# Designing a minibinder for an acidic patch on a Croceibacter subtilase family protein

A surface crowded with aspartate and glutamate is awkward to bind. Carboxylates are comfortable in water, so a binder must repay whatever hydration it strips from them. That is the problem on this site of a subtilase family protein from Croceibacter, where acidic strands and loops face a 63-residue minibinder. All structures and binding changes here are computed, and none is confirmed by experiment.

Target sequence, possibly a single domain: MNYTLKNIYKILTIVTLALFGFTTQAQADLTINGYLESGDEVANAGDRVSLEYVMRNLGNYDVEDPVVSFYLSEDPIVGGNDYFLESEDGSDLEAYEVEDESEQVPLPYNIPRGQYYVLLVIDPYDYVSERNEGNNVEAVPITIQ

Starting binder: DEITRLERELEELERRLKKEGGFKPKQISFEEASFLPPEILSMYRRYARVRKELKRKRKEARQ

This is the structural model for those sequences.
């Protein structure tokens, strides 16, 4: 059923990369996904809002104390005009490990009403962070009223 | 000694969850686990608590 020549080439490519992986490097791949607790999707400036999130290490290299940072942003992208909210040292994340977390995060006092995103960023300082994955940033919509 | 006790408990819970639940508990989230039968979910929740406590104790020992 799936014995096409195309599938064979994909299998050979995967095996080749795995062999090079054994001879070259272990690699971490950290992801974060989350949401605001019900009722915190609309908040006032200066409120504390509750986030539930899941961190995953999709890679084969253990990560000690990954940093998790929180921002408030007008768009779903990390940028220089974002408000920094909080930073935490996370728990260790072993290869392929999944960790659930809960955090209350303060909003800035002097922010205009409008539509924002709480950005959750897992930021591994000494990893192969050159992966072009948007999976280390989560953007959660929030309304400031 | 406390770390060794937690390690043993975690290993036993992991073994039971793999055997009785059919999954690797370190590799699933609470949301994924929420579909498990009540007795398996209870064991998974204990596994998660023990795992967090072990990580906390190990971090304290490093300081």
């Amino acid at each position: 059923m799936n014995y096409t020549l195309k599938n064979i080439y994909k299998i050979l490519t995967i095996v080749t990369l795995a062999l090079f992986g054994f001879t070259t490097q272990a690699q971490a791949d950290l992801t974060i996904n989350g949401y605001l607790e019900s009722g915190d999707e609309v908040a006032n400036a200066g409120d504390r809002v509750s986030l539930e999130y899941v961190m995953r290490n999709l890679g084969n290299y253990d990560v000690e104390d990954p940093v998790v940072s929180f921002y408030l942003s007008e768009d779903p992208i990390v940028g220089g005009n974002d408000y920094f909210l909080e930073s935490e040292d996370g728990s260790d994340l072993e290869a392929y490990e999944v960790e659930d977390e809960s955090e209350q995060v303060p909003l800035p006092y002097n922010i205009p009403r409008g539509q924002y995103y709480v950005l959750l960023v897992i930021d591994p300082y000494d990893y192969v962070s050159e992966r072009n994955e948007g999976n280390n940033v989560e953007a959660v919509p929030i309304t400031i009223q | 000694d406390e770390i060794t006790r937690l390690e043993r408990e975690l290993e036993e819970l992991e073994r039971r969850l793999k055997k009785e639940g059919g999954f690797k508990p370190k590799q699933i989230s609470f949301e994924e686990a929420s579909f498990l039968p009540p007795e398996i979910l209870s064991m998974y929740r204990r596994y998660a608590r023990v795992r967090k406590e072990l990580k906390r104790k190990r971090k304290e020992a490093r300081q």

The binder approaches with a loop, the beginning of helix 2 and one face of helix 3. Each step applies the binder mutations in its heading to the running best, initially the starting design.

## Step 1: Ile28 to Leu, Phe30 to Glu, Tyr44 to Phe, Lys59 to Gln

In the binder, Ile28 grazes target Val98, Tyr44 grazes target Asp100, Phe30 rests against that aspartate with a backbone hydrogen bond, and Lys59 pairs with target Asp65. The variant ranks far lower, with no reliable pose. Adding an acid near Asp100 while removing a salt bridge plausibly hurts.

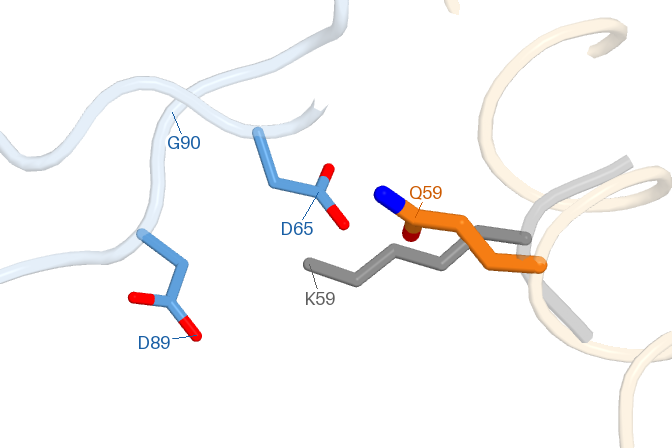
Lys59 to Gln, overlaid on the earlier pose near target Asp65 and Asp89, with the old side chain gray, the new one orange and target residues blue. Here and below, any dashes link polar atoms that lie close in one sampled model; the description keeps to bonds found in a majority of the models.

## Step 2: Lys26 to Ser, Ser29 to Thr, Glu39 to Asp, Ala48 to Lys

The binder's loop residue Lys26 pairs with target Glu94, lies against Glu97 and hydrogen-bonds backbone to backbone with Val98. Ser29 touches target Val54, while Glu39 and Ala48 make no lasting contact.

This set comes out ahead in the prediction, and all four mutations carry forward. Ser26 keeps only the backbone bond, Thr29 reaches both target valines, Lys48 pairs with target Asp100, and Asp39 stays uninvolved. Threonine's extra methyl and the new charge on helix 3 may both help, but their shares cannot be separated.

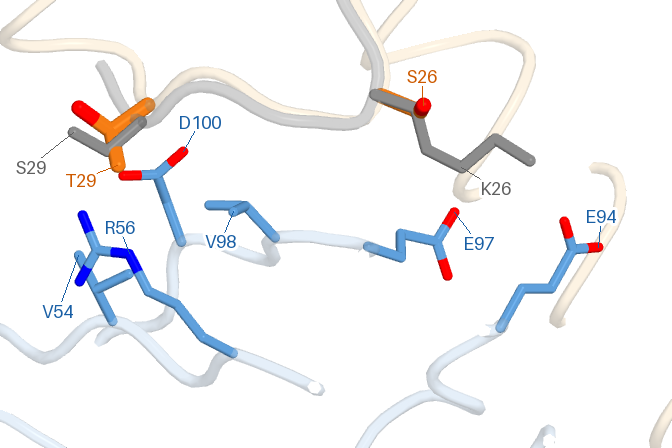
Lys26 to Ser and Ser29 to Thr, with target Val54, Glu94, Glu97 and Val98.

## Step 3: Glu32 to Asp, Lys48 to Arg, Arg51 to Ala

Binder Glu32 now only brushes target Arg56, and Lys48 pairs with target Asp100. Arg51 forms salt bridges with target Glu97 and Glu99 and hydrogen-bonds to the Val98 backbone.

The calculation disfavors the change. Arg48 picks up a bond to that backbone, but Ala51 and Asp32 hold nothing. Leaving the glutamates without their arginine is the likeliest cost.

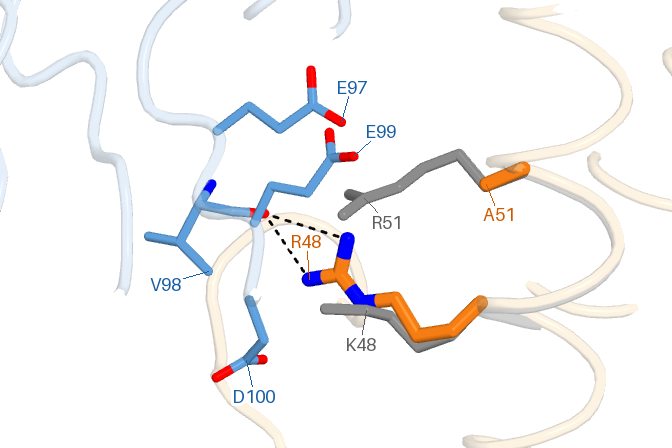
Arg51 to Ala and Lys48 to Arg, beside target Glu97, Val98, Glu99 and Asp100.

## Step 4: Ser26 to Phe, Ile28 to Val, Lys52 to Tyr

Binder Ser26 and Ile28 both meet target Val98, and Lys52 bridges target Glu99 and Glu101. The variant is predicted to bind much worse. Phe26 keeps the backbone bond and settles against target Tyr96 and Glu97, but Val28 and Tyr52 lose contact, and binder Gln27 leaves Tyr96. The added packing apparently cannot offset these losses.

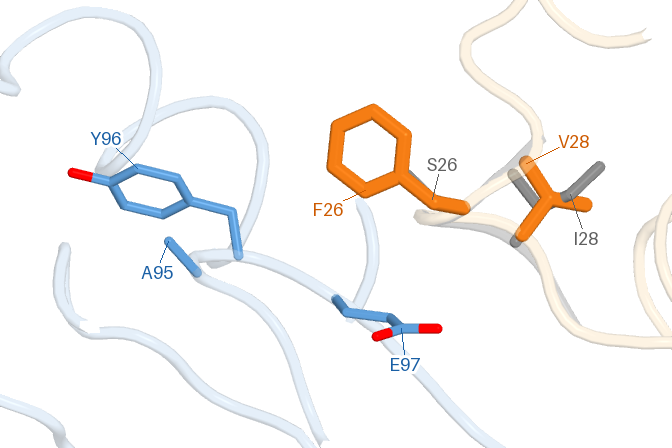
Ser26 to Phe and Ile28 to Val near target Tyr96 and Glu97, with the old binder overlaid on the new pose.

## Step 5: Tyr44 to Phe, Lys55 to Tyr, Arg58 to Met

Binder Lys55 pairs with target Glu97 and Glu99 and hydrogen-bonds to the Asp92 backbone. Tyr44 and Arg58 just reach target Asp100 and Glu94, respectively.

The result falls far behind in the prediction. Tyr55 hydrogen-bonds to target Asp65 and the Gly90 backbone, while Phe44 and Met58 disengage. Neutral hydrogen bonds are probably a poor trade for a charge between glutamates.

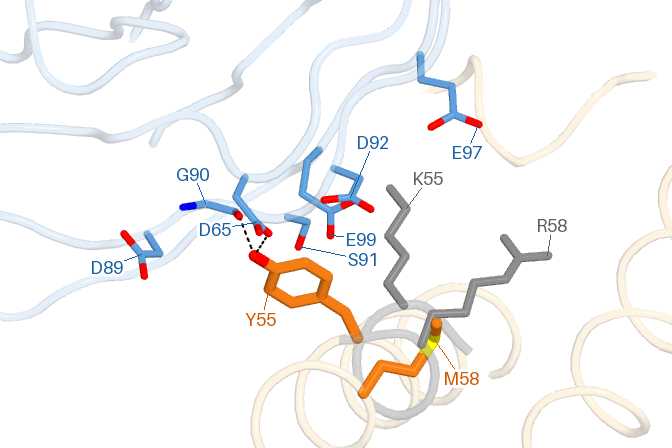
Lys55 to Tyr and Arg58 to Met, with target Asp65, Gly90, Asp92, Glu97 and Glu99.

## Step 6: Gln27 to Glu, Ile28 to Val, Lys55 to Leu

Binder Gln27 lies against target Tyr96, Ile28 skims Val98, and Lys55 holds Glu97 and Glu99. These mutations are predicted to diminish binding sharply, and no dependable complex emerges. Gaining an acid and losing a base likely increases repulsion.

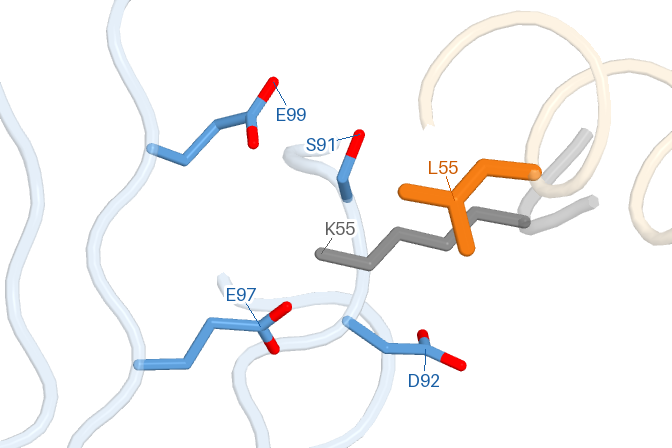
Lys55 to Leu, near target Asp92, Glu97 and Glu99.

## Step 7: Ile28 to Val, Arg51 to Phe, Lys52 to Arg, Lys55 to Leu

Binder Arg51, Lys52 and Lys55 together cover target Glu97, Glu99 and Glu101, with Ile28 at the edge of Val98. The calculation strongly disfavors this set and cannot place it with confidence. Arg52 preserves a charge, but Phe51 and Leu55 would present hydrocarbon to carboxylates.

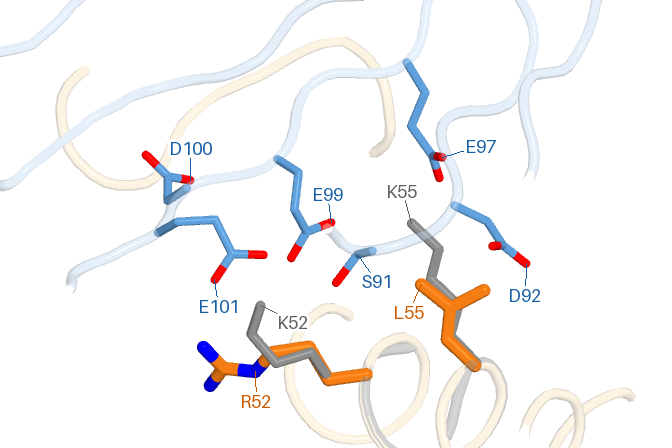
Lys52 to Arg and Lys55 to Leu, overlaid on the earlier pose by target Glu97, Glu99 and Glu101.

## Step 8: Ser26 to Ile, Glu32 to Val, Arg58 to Asn, Lys59 to Arg

Binder Ser26 bonds to the target's Val98 backbone, and Lys59 bridges target Asp65 and Asp89. Glu32 and Arg58 lightly touch target Arg56 and Glu94.

The design ranks much lower. Ile26 leans on target Glu94 and Glu97, Val32 and Asn58 lose touch, and Arg59 meets Asp89 without a salt bridge. Binder Lys48 also shifts from target Asp100 to Glu99. Keeping a charge at 59 may not be enough if its geometry changes.

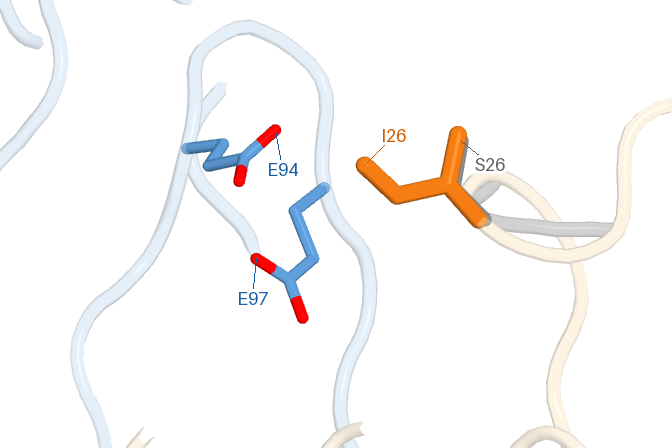
Ser26 to Ile, beside target Glu94 and Glu97.

## Step 9: Ile28 to Pro, Phe30 to Met, Glu32 to Lys, Arg58 to His

Binder Phe30 packs and hydrogen-bonds with target Asp100, while Ile28, Glu32 and Arg58 make glancing contacts with target Val98, Arg56 and Glu94. Predicted binding is far worse, and the pose is uncertain. Proline could distort the loop, and Lys32 could repel Arg56, but no single cause is isolated.

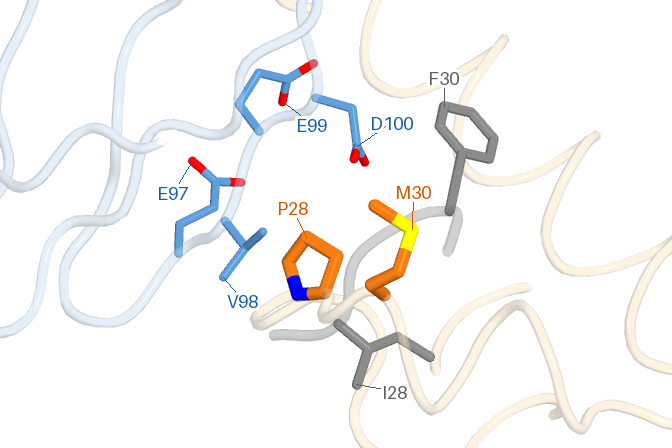
Phe30 to Met and Ile28 to Pro, overlaid on the earlier pose near target Val98 and Asp100.

## Step 10: Ile28 to Leu, Lys48 to Arg, Lys55 to Arg

Binder Ile28 brushes target Val98, Lys48 pairs with Asp100, and Lys55 with Glu97 and Glu99. This combination comes out far behind in the prediction.

Leu28 still brushes the valine. Arg48 pairs with target Glu99 and Asp100, and Arg55 with Glu94 and Glu97, but binder Lys52 loses its salt bridges. The bulkier arginines may disrupt the shared network even though net charge is unchanged.

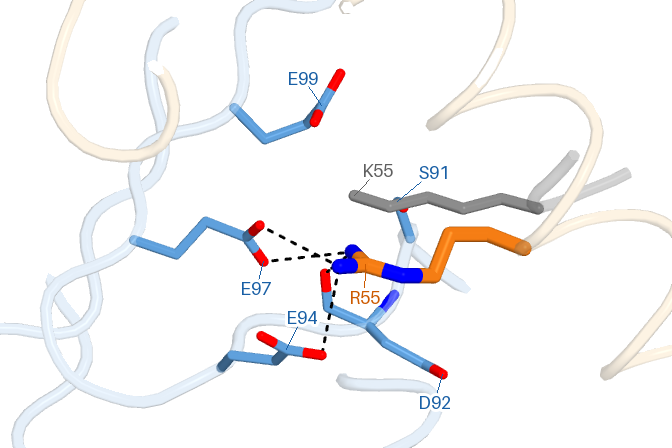
Lys55 to Arg, with target Asp92, Glu94, Glu97 and Glu99.

## Step 11: Ile28 to Val, Phe30 to Asn, Lys48 to Trp, Arg62 to His

Binder Phe30 and Lys48 meet target Asp100, Ile28 grazes Val98, and Arg62 pairs with the target's loop acids Glu64, Asp65 and Asp92. The variant ranks far lower and finds no convincing pose. Histidine, shorter and mostly neutral, probably cannot satisfy that cluster, and Trp48 removes another charge.

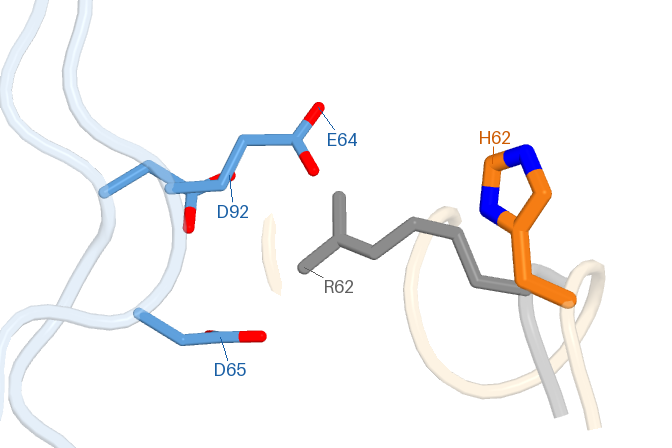
Arg62 to His, overlaid on the earlier pose among target Glu64, Asp65 and Asp92.

## Step 12: Thr29 to Met, Arg51 to His, Lys55 to Tyr

Binder Thr29 sits against target Val54 and Val98, while Arg51 and Lys55 share Glu97 and Glu99. The calculation heavily disfavors these mutations, leaving the binding mode unresolved. Weakly charged or neutral rings presumably leave the glutamates undercompensated.

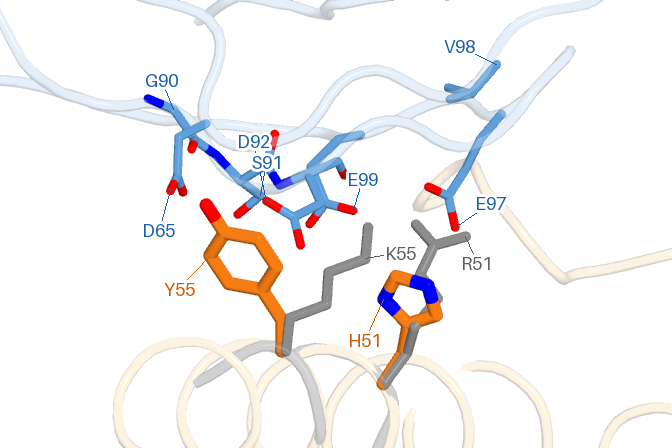
Lys55 to Tyr and Arg51 to His, overlaid on the earlier pose near target Asp92, Glu97 and Glu99.

## Step 13: Phe30 to Asn, Lys59 to His, Arg62 to His

Binder Lys59 and Arg62 between them engage target Glu64, Asp65, Asp89 and Asp92, and Phe30 meets Asp100. The set is predicted to diminish binding greatly, with no trustworthy pose. The histidines likely lack the charge and reach to anchor this end of helix 3.

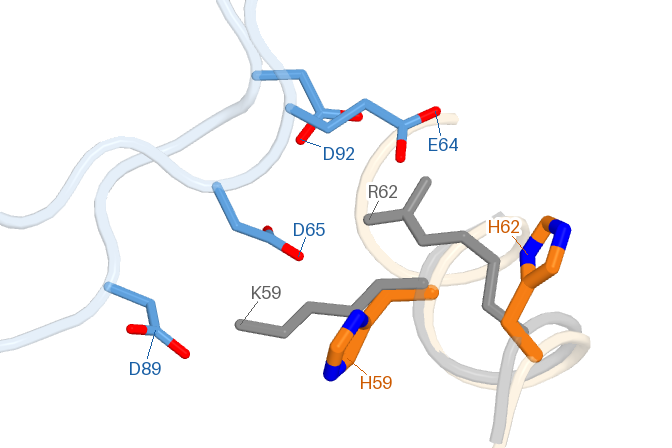
Lys59 to His and Arg62 to His, overlaid on the earlier pose by target Glu64, Asp65, Asp89 and Asp92.

## Step 14: Gln27 to Leu, Ile28 to Leu, Tyr44 to Trp, Arg62 to Glu

Binder Gln27 contacts target Tyr96, Ile28 and Tyr44 skim Val98 and Asp100, and Arg62 holds the acidic loops. This design ranks much lower, and its placement is unreliable. Charge reversal at 62 is the obvious suspect, since it would put an acid among acids.

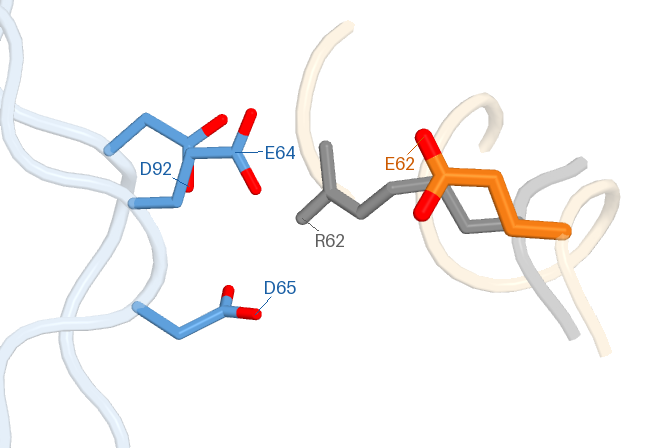
Arg62 to Glu, near target Glu64, Asp65 and Asp92.

## Step 15: Gln27 to Leu, Ile28 to Ser, Lys55 to Leu, Arg62 to Lys

Binder Gln27 and Ile28 touch target Tyr96 and Val98, Lys55 pairs with the strand glutamates, and Arg62 with the loop acids. The variant is predicted to bind far worse and has no settled pose. Lys62 remains positive, so losing the charge at 55 or the hydrophobic side chain at 28 may matter more.

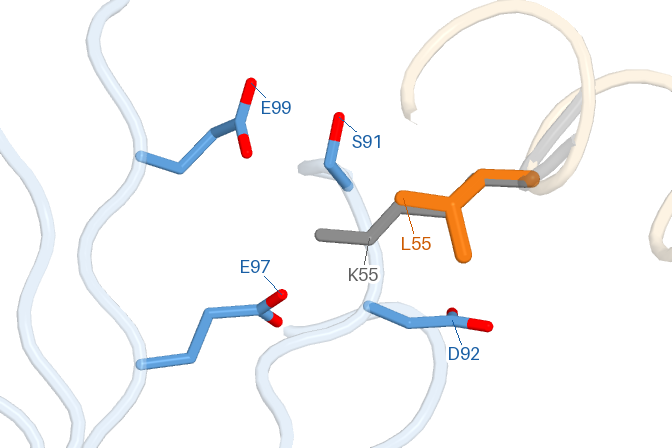
Lys55 to Leu, overlaid on the earlier pose beside target Asp92, Glu97 and Glu99.

## Step 16: Ser26 to Asn, Arg51 to Leu, Lys55 to Val, Arg58 to Glu

Binder Ser26 bonds to target Val98, Arg51 and Lys55 pair with Glu97 and Glu99, and Arg58 grazes Glu94. The prediction puts this set far behind, without a credible complex. Helix 3 loses three positive charges and gains a negative one, probably eroding its attraction to the site.

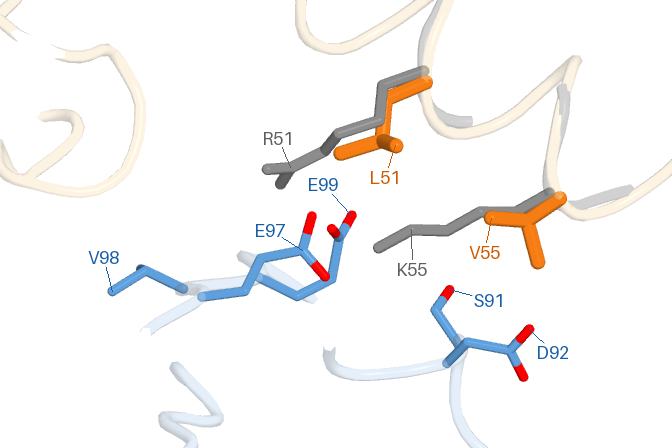
Lys55 to Val and Arg51 to Leu, overlaid on the earlier pose near target Glu97, Val98 and Glu99.

## Step 17: Gln27 to Leu, Lys55 to Arg, Arg62 to Glu

Binder Gln27 rests on target Tyr96, Lys55 pairs with Glu97 and Glu99, and Arg62 with Glu64, Asp65 and Asp92. The calculation strongly disfavors the variant. Leu27 and Arg55 reproduce their predecessors' contacts, whereas Glu62 holds none, which points to the charge reversal without proving it responsible.

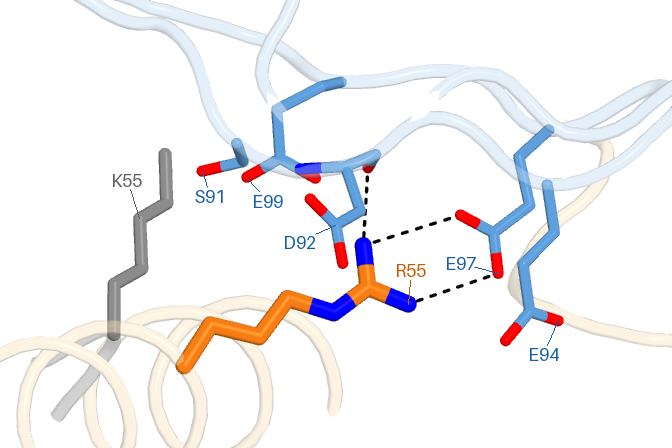
Lys55 to Arg, among target Asp92, Glu94, Glu97 and Glu99.

## Step 18: Leu10 to Ala, Glu14 to Ala, Phe30 to Met

Binder Leu10 and Glu14, in helix 1, have no lasting target contact. Phe30 lies against target Asp100 and bonds to it through the backbone.

These mutations are predicted to boost binding and become part of the running best. The alanines stay off the interface, and Met30 keeps the backbone bond without the packing. Binder Lys48 trades target Asp100 for the Val98 backbone, which Arg51 releases while gaining Glu94.

The contacts do not clearly explain the gain, though removing Glu14 makes the binder more positive. Met30 also appears in the much lower-ranked step 9, so context evidently matters.

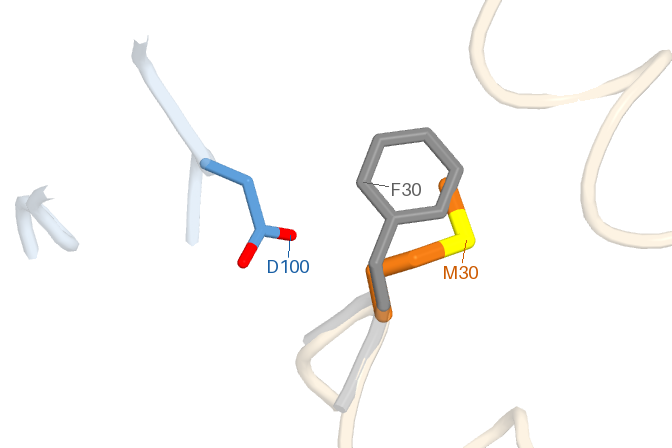
Phe30 to Met, beside target Asp100.

## What this target wants from a binder

The best design combines steps 2 and 18. It ranks far above the start, and its interface is confidently predicted.

Final binder: DEITRLEREAEELARRLKKEGGFKPSQITMEEASFLPPDILSMYRRYKRVRKELKRKRKEARQ

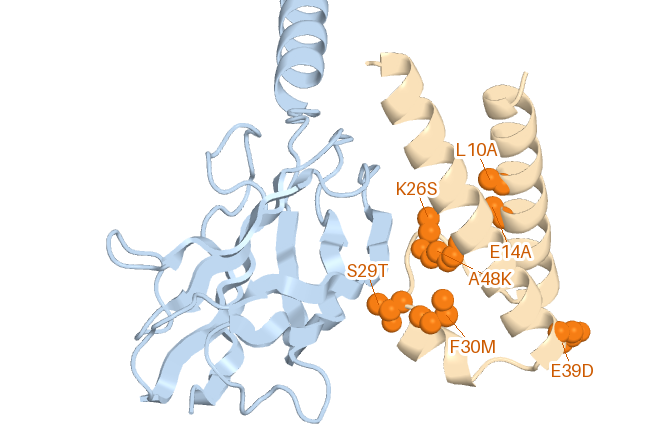
The final complex, with the target pale blue, the binder pale orange and side chains that differ from the start as orange spheres.

The predictions favor long, positive side chains along binder helix 3. Arg51, Lys52 and Lys55 cover the target's strand glutamates Glu97, Glu99 and Glu101, while Lys48 bonds to the Val98 backbone. Arg51 and Arg58 pair with target Glu94, Lys59 with Asp89, and Arg62 with Glu64, Asp65 and Asp92.

In the binder's loop and helix 2, the favored design uses backbone hydrogen bonds and modest packing. Ser26 bonds to target Val98, Met30 to Asp100, Gln27 rests on Tyr96, and Thr29 fits against Val54 and Val98. Ile28 is worth retaining despite its minimal contact, since every variant replacing it ranks far lower.

The calculations argue against hydrophobic residues, histidines or acids in place of the helix 3 charges, and against assuming that arginine can stand in for lysine. Because mutations always come in groups, this overall pattern is better supported than the verdict on any single position.